# Tuning an antibody against HxlR

The starting design is an antibody Fv set against HxlR, a helix-turn-helix transcriptional activator. Every structure and outcome here is a prediction, with no binding measurements behind it.

Target: MRVCSEGFDEAFIDENRDMYAISFTQYILSGRWKHFILWYLREGPRRYSDIKKYLGGLSQGSLTKQLRELEQDGVIQREVYPEVPPRVEYSLTDRGKKLLPILEKMEAFGREYGG

Starting design: VH: EVQLVQSGAEVKKPGASVKVSCKASGYTDDDDDYYWVRQAPGQGLEWIGEIDAKTGNTNFNEKFKSRATLTVDTSTSTAYLELSSLRSEDTAVYYCARDGDEIYWGQGTLVTVSS VL: DIQMTQSPSSLSASVGDRVTITCKASQNIDEDLAWFQQKPGKAPKGLIYSADYLDSGVPSRFSGSGSGTDFTLTISSLQPEDFATYYCQQDKYLPYTFGQGTKVEIK

Predicted starting complex, target first:
Amino acid sequence: MRVCSEGFDEAFIDENRDMYAISFTQYILSGRWKHFILWYLREGPRRYSDIKKYLGGLSQGSLTKQLRELEQDGVIQREVYPEVPPRVEYSLTDRGKKLLPILEKMEAFGREYGG
Amino acid sequence: EVQLVQSGAEVKKPGASVKVSCKASGYTDDDDDYYWVRQAPGQGLEWIGEIDAKTGNTNFNEKFKSRATLTVDTSTSTAYLELSSLRSEDTAVYYCARDGDEIYWGQGTLVTVSS
Amino acid sequence: DIQMTQSPSSLSASVGDRVTITCKASQNIDEDLAWFQQKPGKAPKGLIYSADYLDSGVPSRFSGSGSGTDFTLTISSLQPEDFATYYCQQDKYLPYTFGQGTKVEIK
């Protein structure tokens, strides 16, 4: 679990508990790639190479980091099939699926106000 | 541990060609991008090029582009590097690797070019 | 091509020492830098991807930092099995290029 509270004292966190919960969710979605990955996985399991090609400009090392962080946060799961070398698929967990309505609201806002 | 099995050591004369194989168990589908790296004795690593097993598309280090050919035989799950017009400077251990959420390496193939 | 320059080329250290290896890129590569460990006669093994992300199964004494052009690999408490040569590699721009390597020897 990654920590997003650095720089805040306990009194500030206690007084702003609702905003800290929002910050936790925002931290899971941090960066420019994770929402694209989560959205792409809404349609079902995907291979590593499918995700990489979908994202286009992301290096292998960067994609691996993004996927490992999402897995560590419990929002995607990695399934390894026993081949040599192994075949790997990614999918949303139950927790990850609960982020989809949040992404849909972000999309609705963007369509209305972003242009 | 070794996840990809490469062909055995080769001894070649200057001007000849060499073809190194790299066999995976299982299948070489849309998740298997292969790349090749070499290491001259006592030297560092040098990236040669890569091939997308699904499409056959390649990218090369320009140093090798005129002399190197990368192919994949999906029916046998085997990637190939062919290097032509060999020189003594091409003496090296040649490694294949499979690009993915983890990188899997072959054991290396020593190619010796001597007159 | 992006040149990757490692420092030092070699070092000797005792078990338990903190070891620091640096890697400089000739232009900005953001965080697209990997670190590899290689033991004699073996293929390279990935340690760190995206500058600071530790690969699975890699001991927590390994860490990476940096962005842009300056990067560091740190071994917080050197162990006998860490005797190896370490390479950085940028994977932002083709051709992907490696540093010249840093040989770590245990006293």

H: and L: mark the binder's heavy and light chains, each numbered sequentially; unprefixed residues belong to the target. CDR-H3 lies against Gln60 and reaches Arg68 and Arg78, CDR-H1 and CDR-H2 face Arg47 and Lys53, and the light chain covers the stretch from Ser59 to Arg68. Each mutant is compared with the baseline, the best design so far.

## CDR-H3 and the neighbouring loops

Problem: H:Asp101 packs against Tyr48 and Val88, hydrogen-bonds to Thr64 and Tyr90, and forms salt bridges with Arg68 and Arg78. Is H:Asp101 to Glu predicted to give a poorer binder?

Solution: No, a better one, which becomes the baseline. Glutamate keeps both bridges, packs against Tyr90 and adds a backbone hydrogen bond to Gln60. Its extra reach probably suits this site.

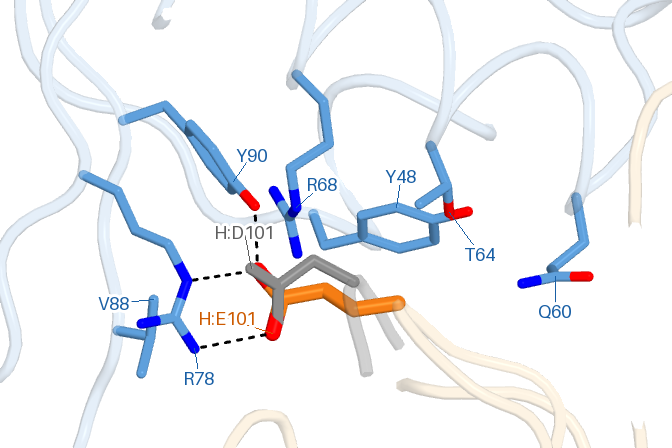
H:Asp101 to Glu near Arg68, Arg78 and Tyr90, with the old side chain gray, the new one orange and target residues blue. Here and below, any dashes link polar atoms that lie close in one sampled model; some don't hold up in repeat predictions, and the text doesn't count them.

Problem: H:Asp52 pairs with Lys53, while L:Glu31 grazes Arg32. Which way does predicted binding move with H:Asp52 to Asn and L:Glu31 to Asn?

Solution: It stays about flat. Neither asparagine holds a steady contact, but new light-chain contacts with Ser62 and Thr64 may compensate.

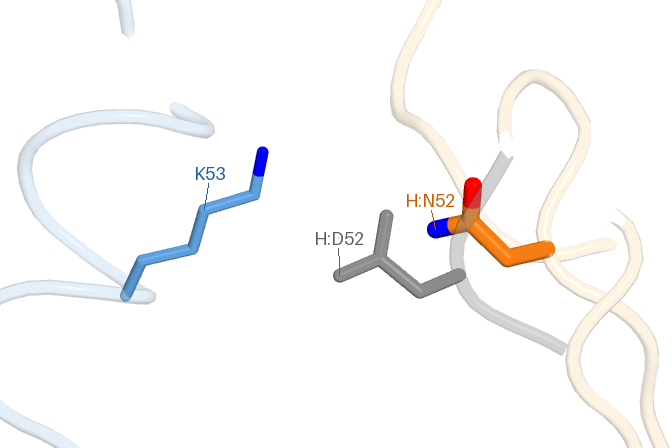
H:Asp52 to Asn beside Lys53.

Problem: H:Tyr27 brushes Pro85 and Pro86; H:Asp99 bridges to Lys52 and rests on Gln60. True or false: H:Tyr27 to Met with H:Asp99 to Phe boosts predicted affinity.

Solution: False; it stays roughly level. Methionine brushes the same prolines, and phenylalanine only grazes Gln60. The Lys52 bridge seems dispensable here.

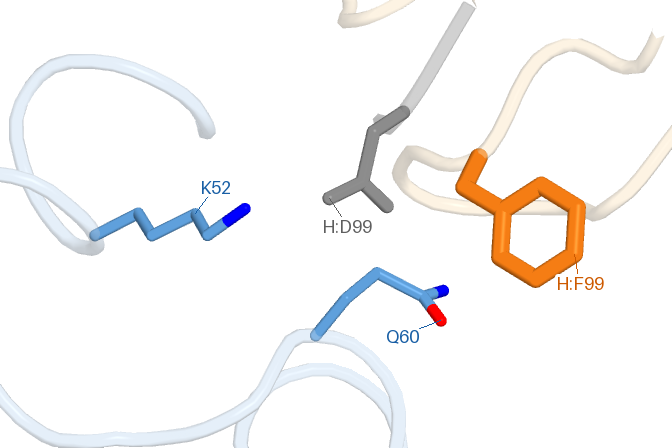
H:Asp99 to Phe near Lys52 and Gln60.

Problem: H:Glu101 holds Arg68 and Arg78, and L:Glu31 skims Arg32. Do H:Glu101 to Met and L:Glu31 to Gln make a poorer binder in the model?

Solution: Yes. Methionine packs against Tyr48, Thr64 and Arg68, glutamine grazes Lys65, and the pose shifts. Losing both arginine bridges is the likely cost, though the substitutions come together.

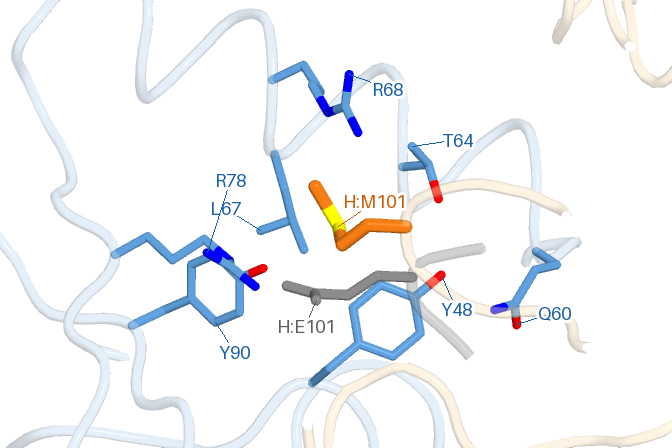
H:Glu101 to Met among Tyr48, Thr64, Arg68 and Arg78.

Problem: H:Glu101 also packs against Tyr48 and Tyr90. Where does computed binding go with H:Glu101 to Gly alone?

Solution: Sharply downward, and the complex can no longer be placed with confidence. Glycine offers neither charge nor packing, suggesting that this side chain anchors the interface.

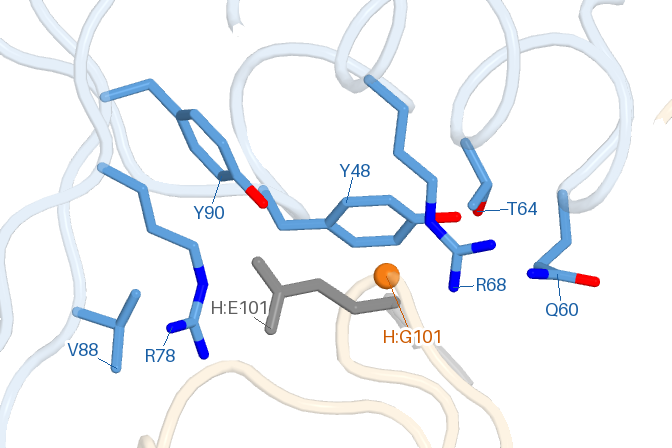
H:Glu101 to Gly near Tyr48, Arg68, Arg78 and Tyr90.

Problem: H:Lys54 sits near the like-charged Arg47, and H:Asp99 contacts Lys52 and Gln60. True or false: H:Lys54 to Glu with H:Asp99 to Glu raises expected affinity.

Solution: True, and both substitutions enter the baseline. H:Glu54 bridges to Arg47 and Lys53, while H:Glu99 keeps Gln60 but loses Lys52. Turning repulsion into attraction is a plausible explanation, although neither change is tested alone.

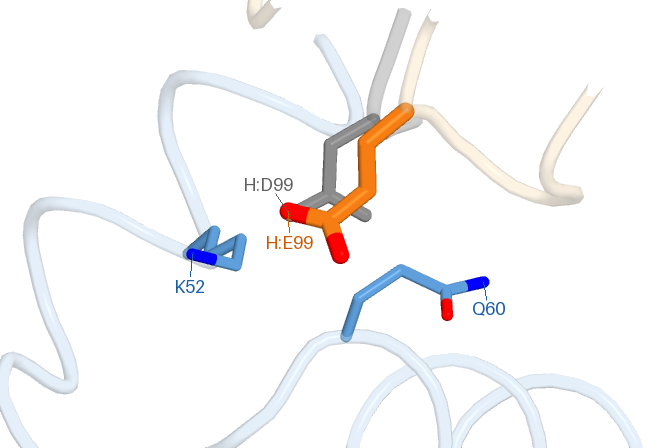
H:Asp99 to Glu near Lys52 and Gln60.

## CDR-L1 and CDR-H1

Problem: L:Glu31 now forms a salt bridge with Arg32, and L:Asp32 hydrogen-bonds to Ser59. Is the mutant with L:Glu31 to Asn and L:Asp32 to Ser a poorer predicted binder?

Solution: Yes. Both new residues make only glancing contacts around Ser62. The same asparagine was tolerated earlier, so the cost may come from the serine, or from breaking a bridge that was absent then.

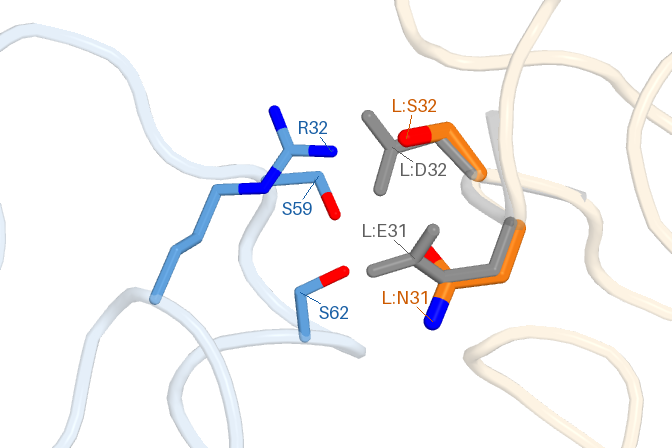
L:Glu31 to Asn and L:Asp32 to Ser near Arg32, Ser59 and Ser62.

Problem: H:Asp30 leans on Arg47. Which direction does modelled binding take with H:Asp30 to Pro?

Solution: It hardly moves. Proline scarcely reaches Arg47, but H:Asp29 picks up a salt bridge there, perhaps covering the loss.

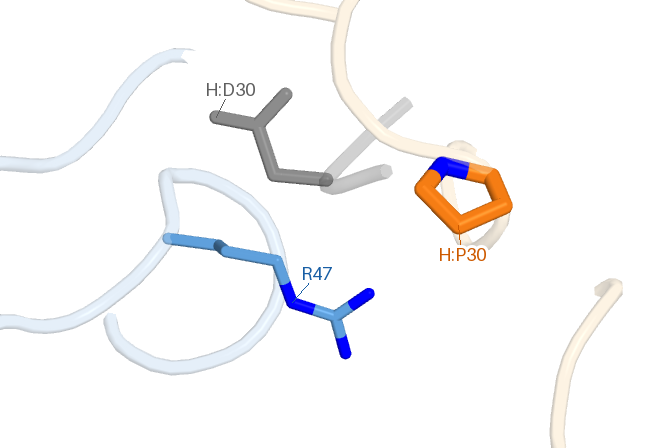
H:Asp30 to Pro beside Arg47, with the old binder laid onto the new pose.

Problem: H:Asp31 has no steady target contact in this baseline. True or false: H:Asp31 to Gly lifts predicted affinity.

Solution: True, giving a new baseline. Glycine lies lightly against Arg47, Ser49 and Lys53, while H:Asp29 gains a bridge to Arg47 and H:Thr28 packs against Pro86. Flexibility may help the loop settle, but the proline mutant gained these contacts too, so they are not the whole explanation.

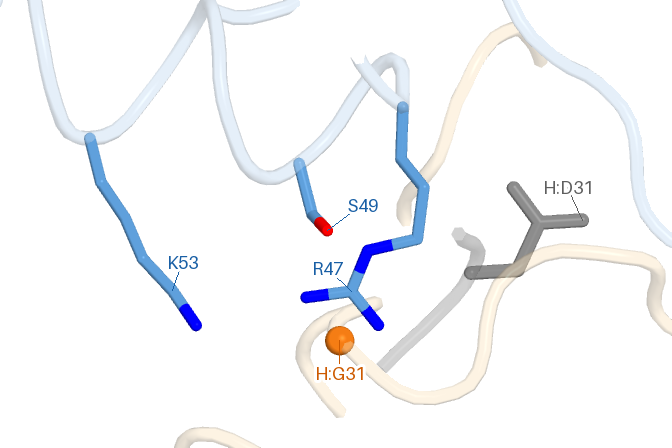
H:Asp31 to Gly near Arg47, Ser49 and Lys53, with the old binder overlaid on the new pose.

## CDR-H1 and the second CDRs

Problem: H:Asp32 brushes Ser49, and L:Asp52 pairs with Lys65. Are H:Asp32 to Asn and L:Asp52 to Lys expected to give a poorer binder?

Solution: Yes, far poorer. Neither new residue keeps a steady contact, and H:Asp29 loses its packing against Arg47. Placing lysine opposite Lys65 probably repels, though the heavy-chain change may contribute.

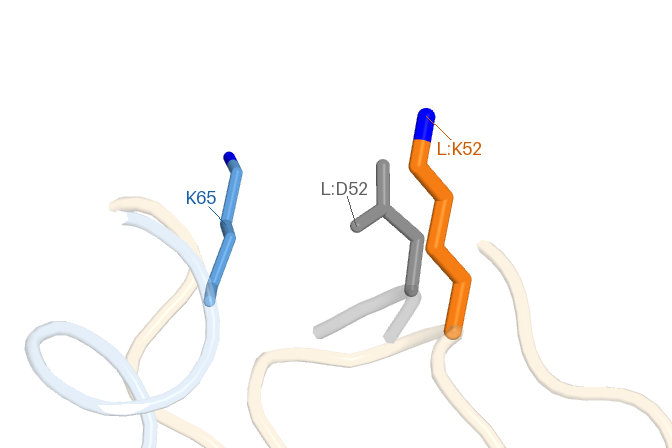
L:Asp52 to Lys beside Lys65.

Problem: H:Asp29 bridges to Arg47 and hydrogen-bonds to the Tyr48 and Ser49 backbone and the Ser49 side chain; H:Glu102 grazes Gln60. How does predicted binding move with H:Asp29 to Tyr and H:Glu102 to Asp?

Solution: Steeply downward. Tyrosine instead contacts Arg78, Pro86 and Val88, while H:Asp102 only skims Gln60 and Arg68. The lost polar network is the likelier cause.

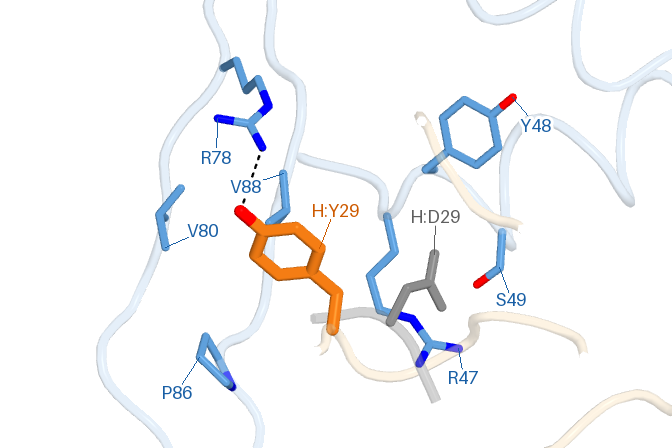
H:Asp29 to Tyr near Arg47, Ser49, Arg78, Pro86 and Val88.

Problem: H:Glu54 pairs with Arg47 and Lys53, and L:Tyr53 lies against Lys65 and Arg68. True or false: H:Glu54 to Trp with L:Tyr53 to Trp improves computed affinity.

Solution: False; it falls a long way. L:Trp53 keeps the packing and adds Glu69, but H:Trp54 finds no steady partner. The two missing salt bridges may explain the drop.

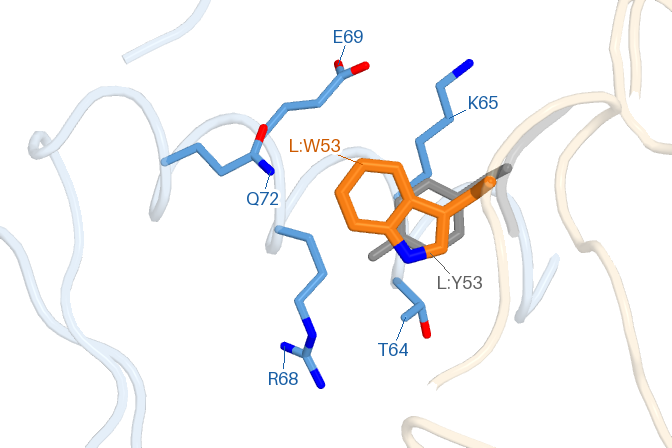
L:Tyr53 to Trp near Lys65, Arg68 and Glu69.

Problem: H:Asp29 engages Arg47, Tyr48 and Ser49. Is H:Asp29 to Phe, on its own, a poorer binder in the model?

Solution: Yes, much poorer. Phenylalanine makes no lasting contact, presumably because its ring can neither pair with arginine nor replace the hydrogen bonds.

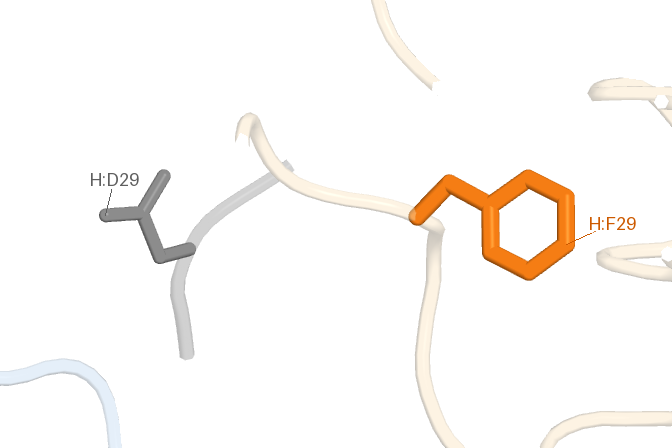
H:Asp29 to Phe, with the old binder laid onto the new pose and no target residue near enough to draw.

Problem: H:Asp52 bridges to Lys53, and L:Asp91 in CDR-L3 brushes Ser59 and Gly61. Which way does expected binding go with H:Asp52 to Ser and L:Asp91 to Glu?

Solution: Far downward. Serine loses Lys53, while glutamate brushes the same residues as before. Since the earlier asparagine mutant lost that bridge without evident cost, the contacts leave this result unexplained.

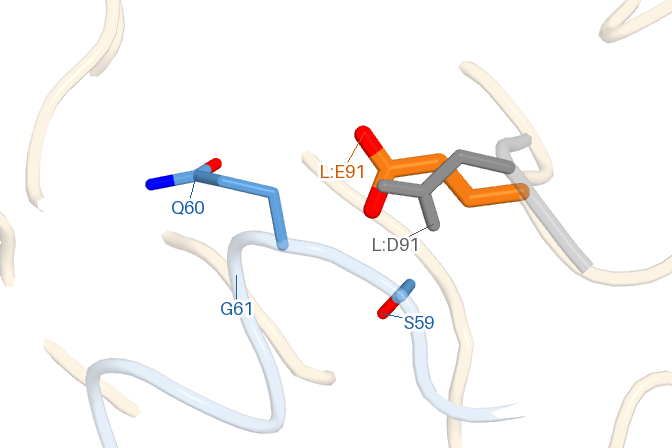
L:Asp91 to Glu near Ser59, Gln60 and Gly61.

## CDR-H1 and the edge of CDR-L2

Problem: H:Thr28 rests on Pro86 and Val88, next to H:Asp29 and its bonds to Arg47 and Ser49. True or false: H:Thr28 to Ile with H:Asp29 to Asn boosts predicted affinity.

Solution: False; it drops heavily. Isoleucine keeps only Val88, asparagine moves to Pro85 and Pro86, and H:Asp30 takes over bonding to Ser49. Without the charge at H:29, the loop seems to slip.

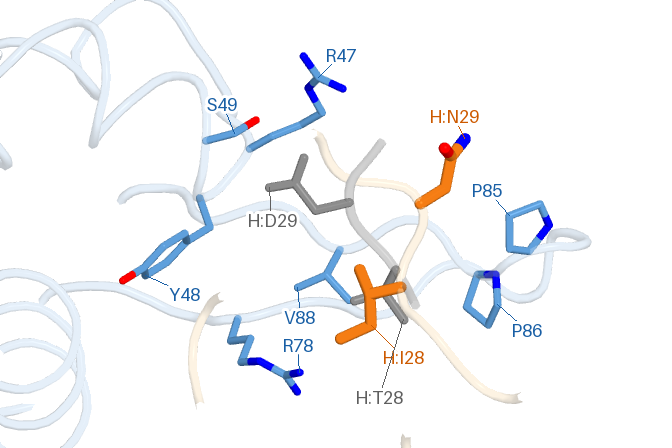
H:Thr28 to Ile and H:Asp29 to Asn near Arg47, Ser49, Pro86 and Val88.

Problem: H:Asp29 meets Arg47, Tyr48 and Ser49 with a short acidic side chain. Does H:Asp29 to Glu make a poorer predicted binder?

Solution: Yes, by a wide margin. Glutamate merely grazes those residues and Val88. The charge is unchanged, so length appears to matter too.

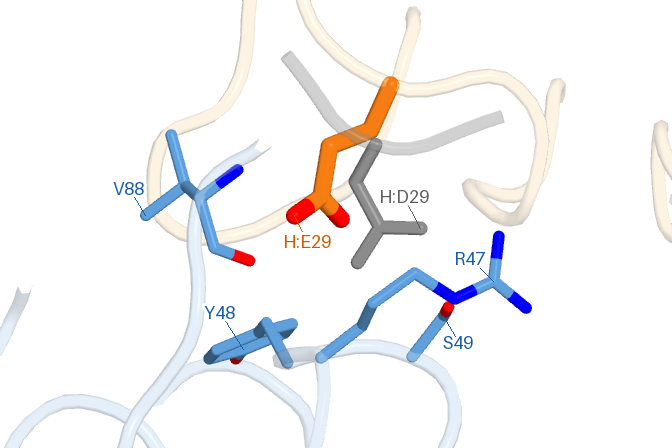
H:Asp29 to Glu near Arg47, Tyr48, Ser49 and Val88.

Problem: H:Thr28 packs against Pro86 and Val88, and the framework residue L:Tyr49 against Gly61. Where does computed binding move with H:Thr28 to Val and L:Tyr49 to Met?

Solution: Upward, and both join the baseline. Valine keeps its packing and adds a backbone hydrogen bond with Val88; methionine covers Gly61 and Thr64. Either may help through a closer nonpolar fit.

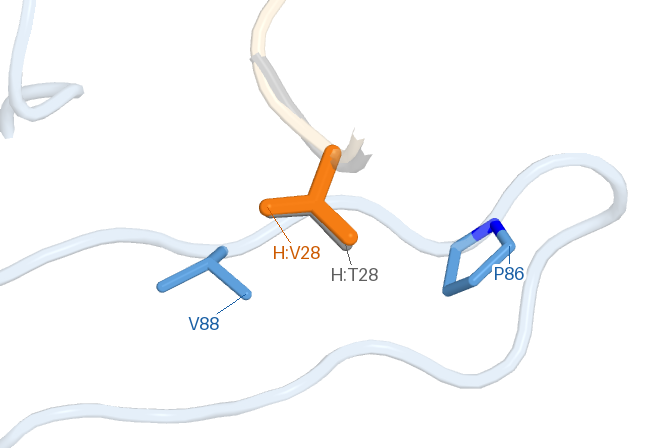
H:Thr28 to Val beside Pro86 and Val88.

Problem: L:Tyr53 lies against Lys65 and Arg68. True or false: L:Tyr53 to Arg increases modelled affinity.

Solution: False; it decreases. Arginine packs against Thr64 and Lys65 but loses Arg68, and L:Met49 loses its contacts. Positive charge probably suits this basic helix poorly.

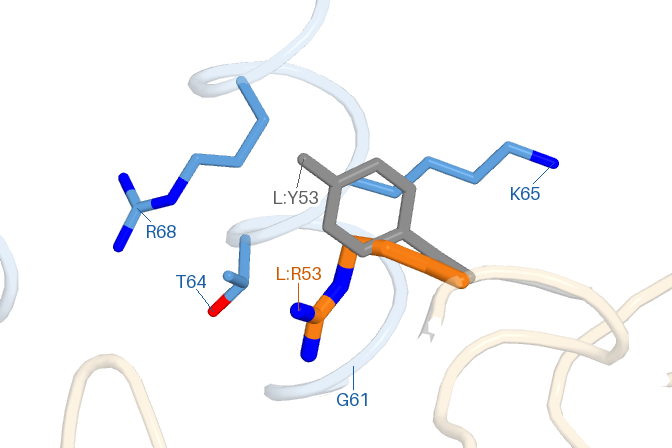
L:Tyr53 to Arg near Thr64, Lys65 and Arg68.

## The whole interface

The best design carries H:Val28, H:Gly31, H:Glu54, H:Glu99, H:Glu101 and L:Met49. It is predicted to bind far better than the start, with a confidently modelled interface.

Final design: VH: EVQLVQSGAEVKKPGASVKVSCKASGYVDDGDDYYWVRQAPGQGLEWIGEIDAETGNTNFNEKFKSRATLTVDTSTSTAYLELSSLRSEDTAVYYCAREGEEIYWGQGTLVTVSS VL: DIQMTQSPSSLSASVGDRVTITCKASQNIDEDLAWFQQKPGKAPKGLIMSADYLDSGVPSRFSGSGSGTDFTLTISSLQPEDFATYYCQQDKYLPYTFGQGTKVEIK

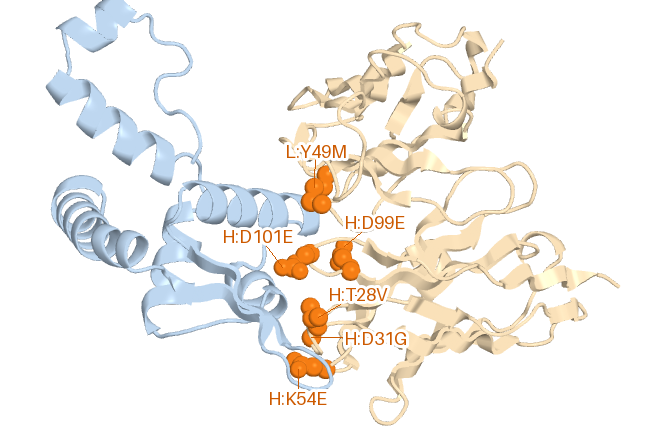
The final complex, with the target pale blue, the binder pale orange and the changed side chains as orange spheres.

The predictions favor acids of the right length against this basic surface: glutamate at H:101 for Arg68 and Arg78, and aspartate at H:29 for Arg47 and Ser49. Glycine at H:31 helps too. Paired substitutions, which are less conclusive, support glutamate at H:54, acids at L:31, L:32 and L:52, and modest nonpolar side chains at H:28 and L:49.

The predictions also favor keeping tyrosine at L:53, while H:27, H:30 and H:99 appear more tolerant. They argue against positive charge facing Arg47, Lys65 or Arg68, against stripping the acid from H:101, and against enlarging or neutralizing H:Asp29.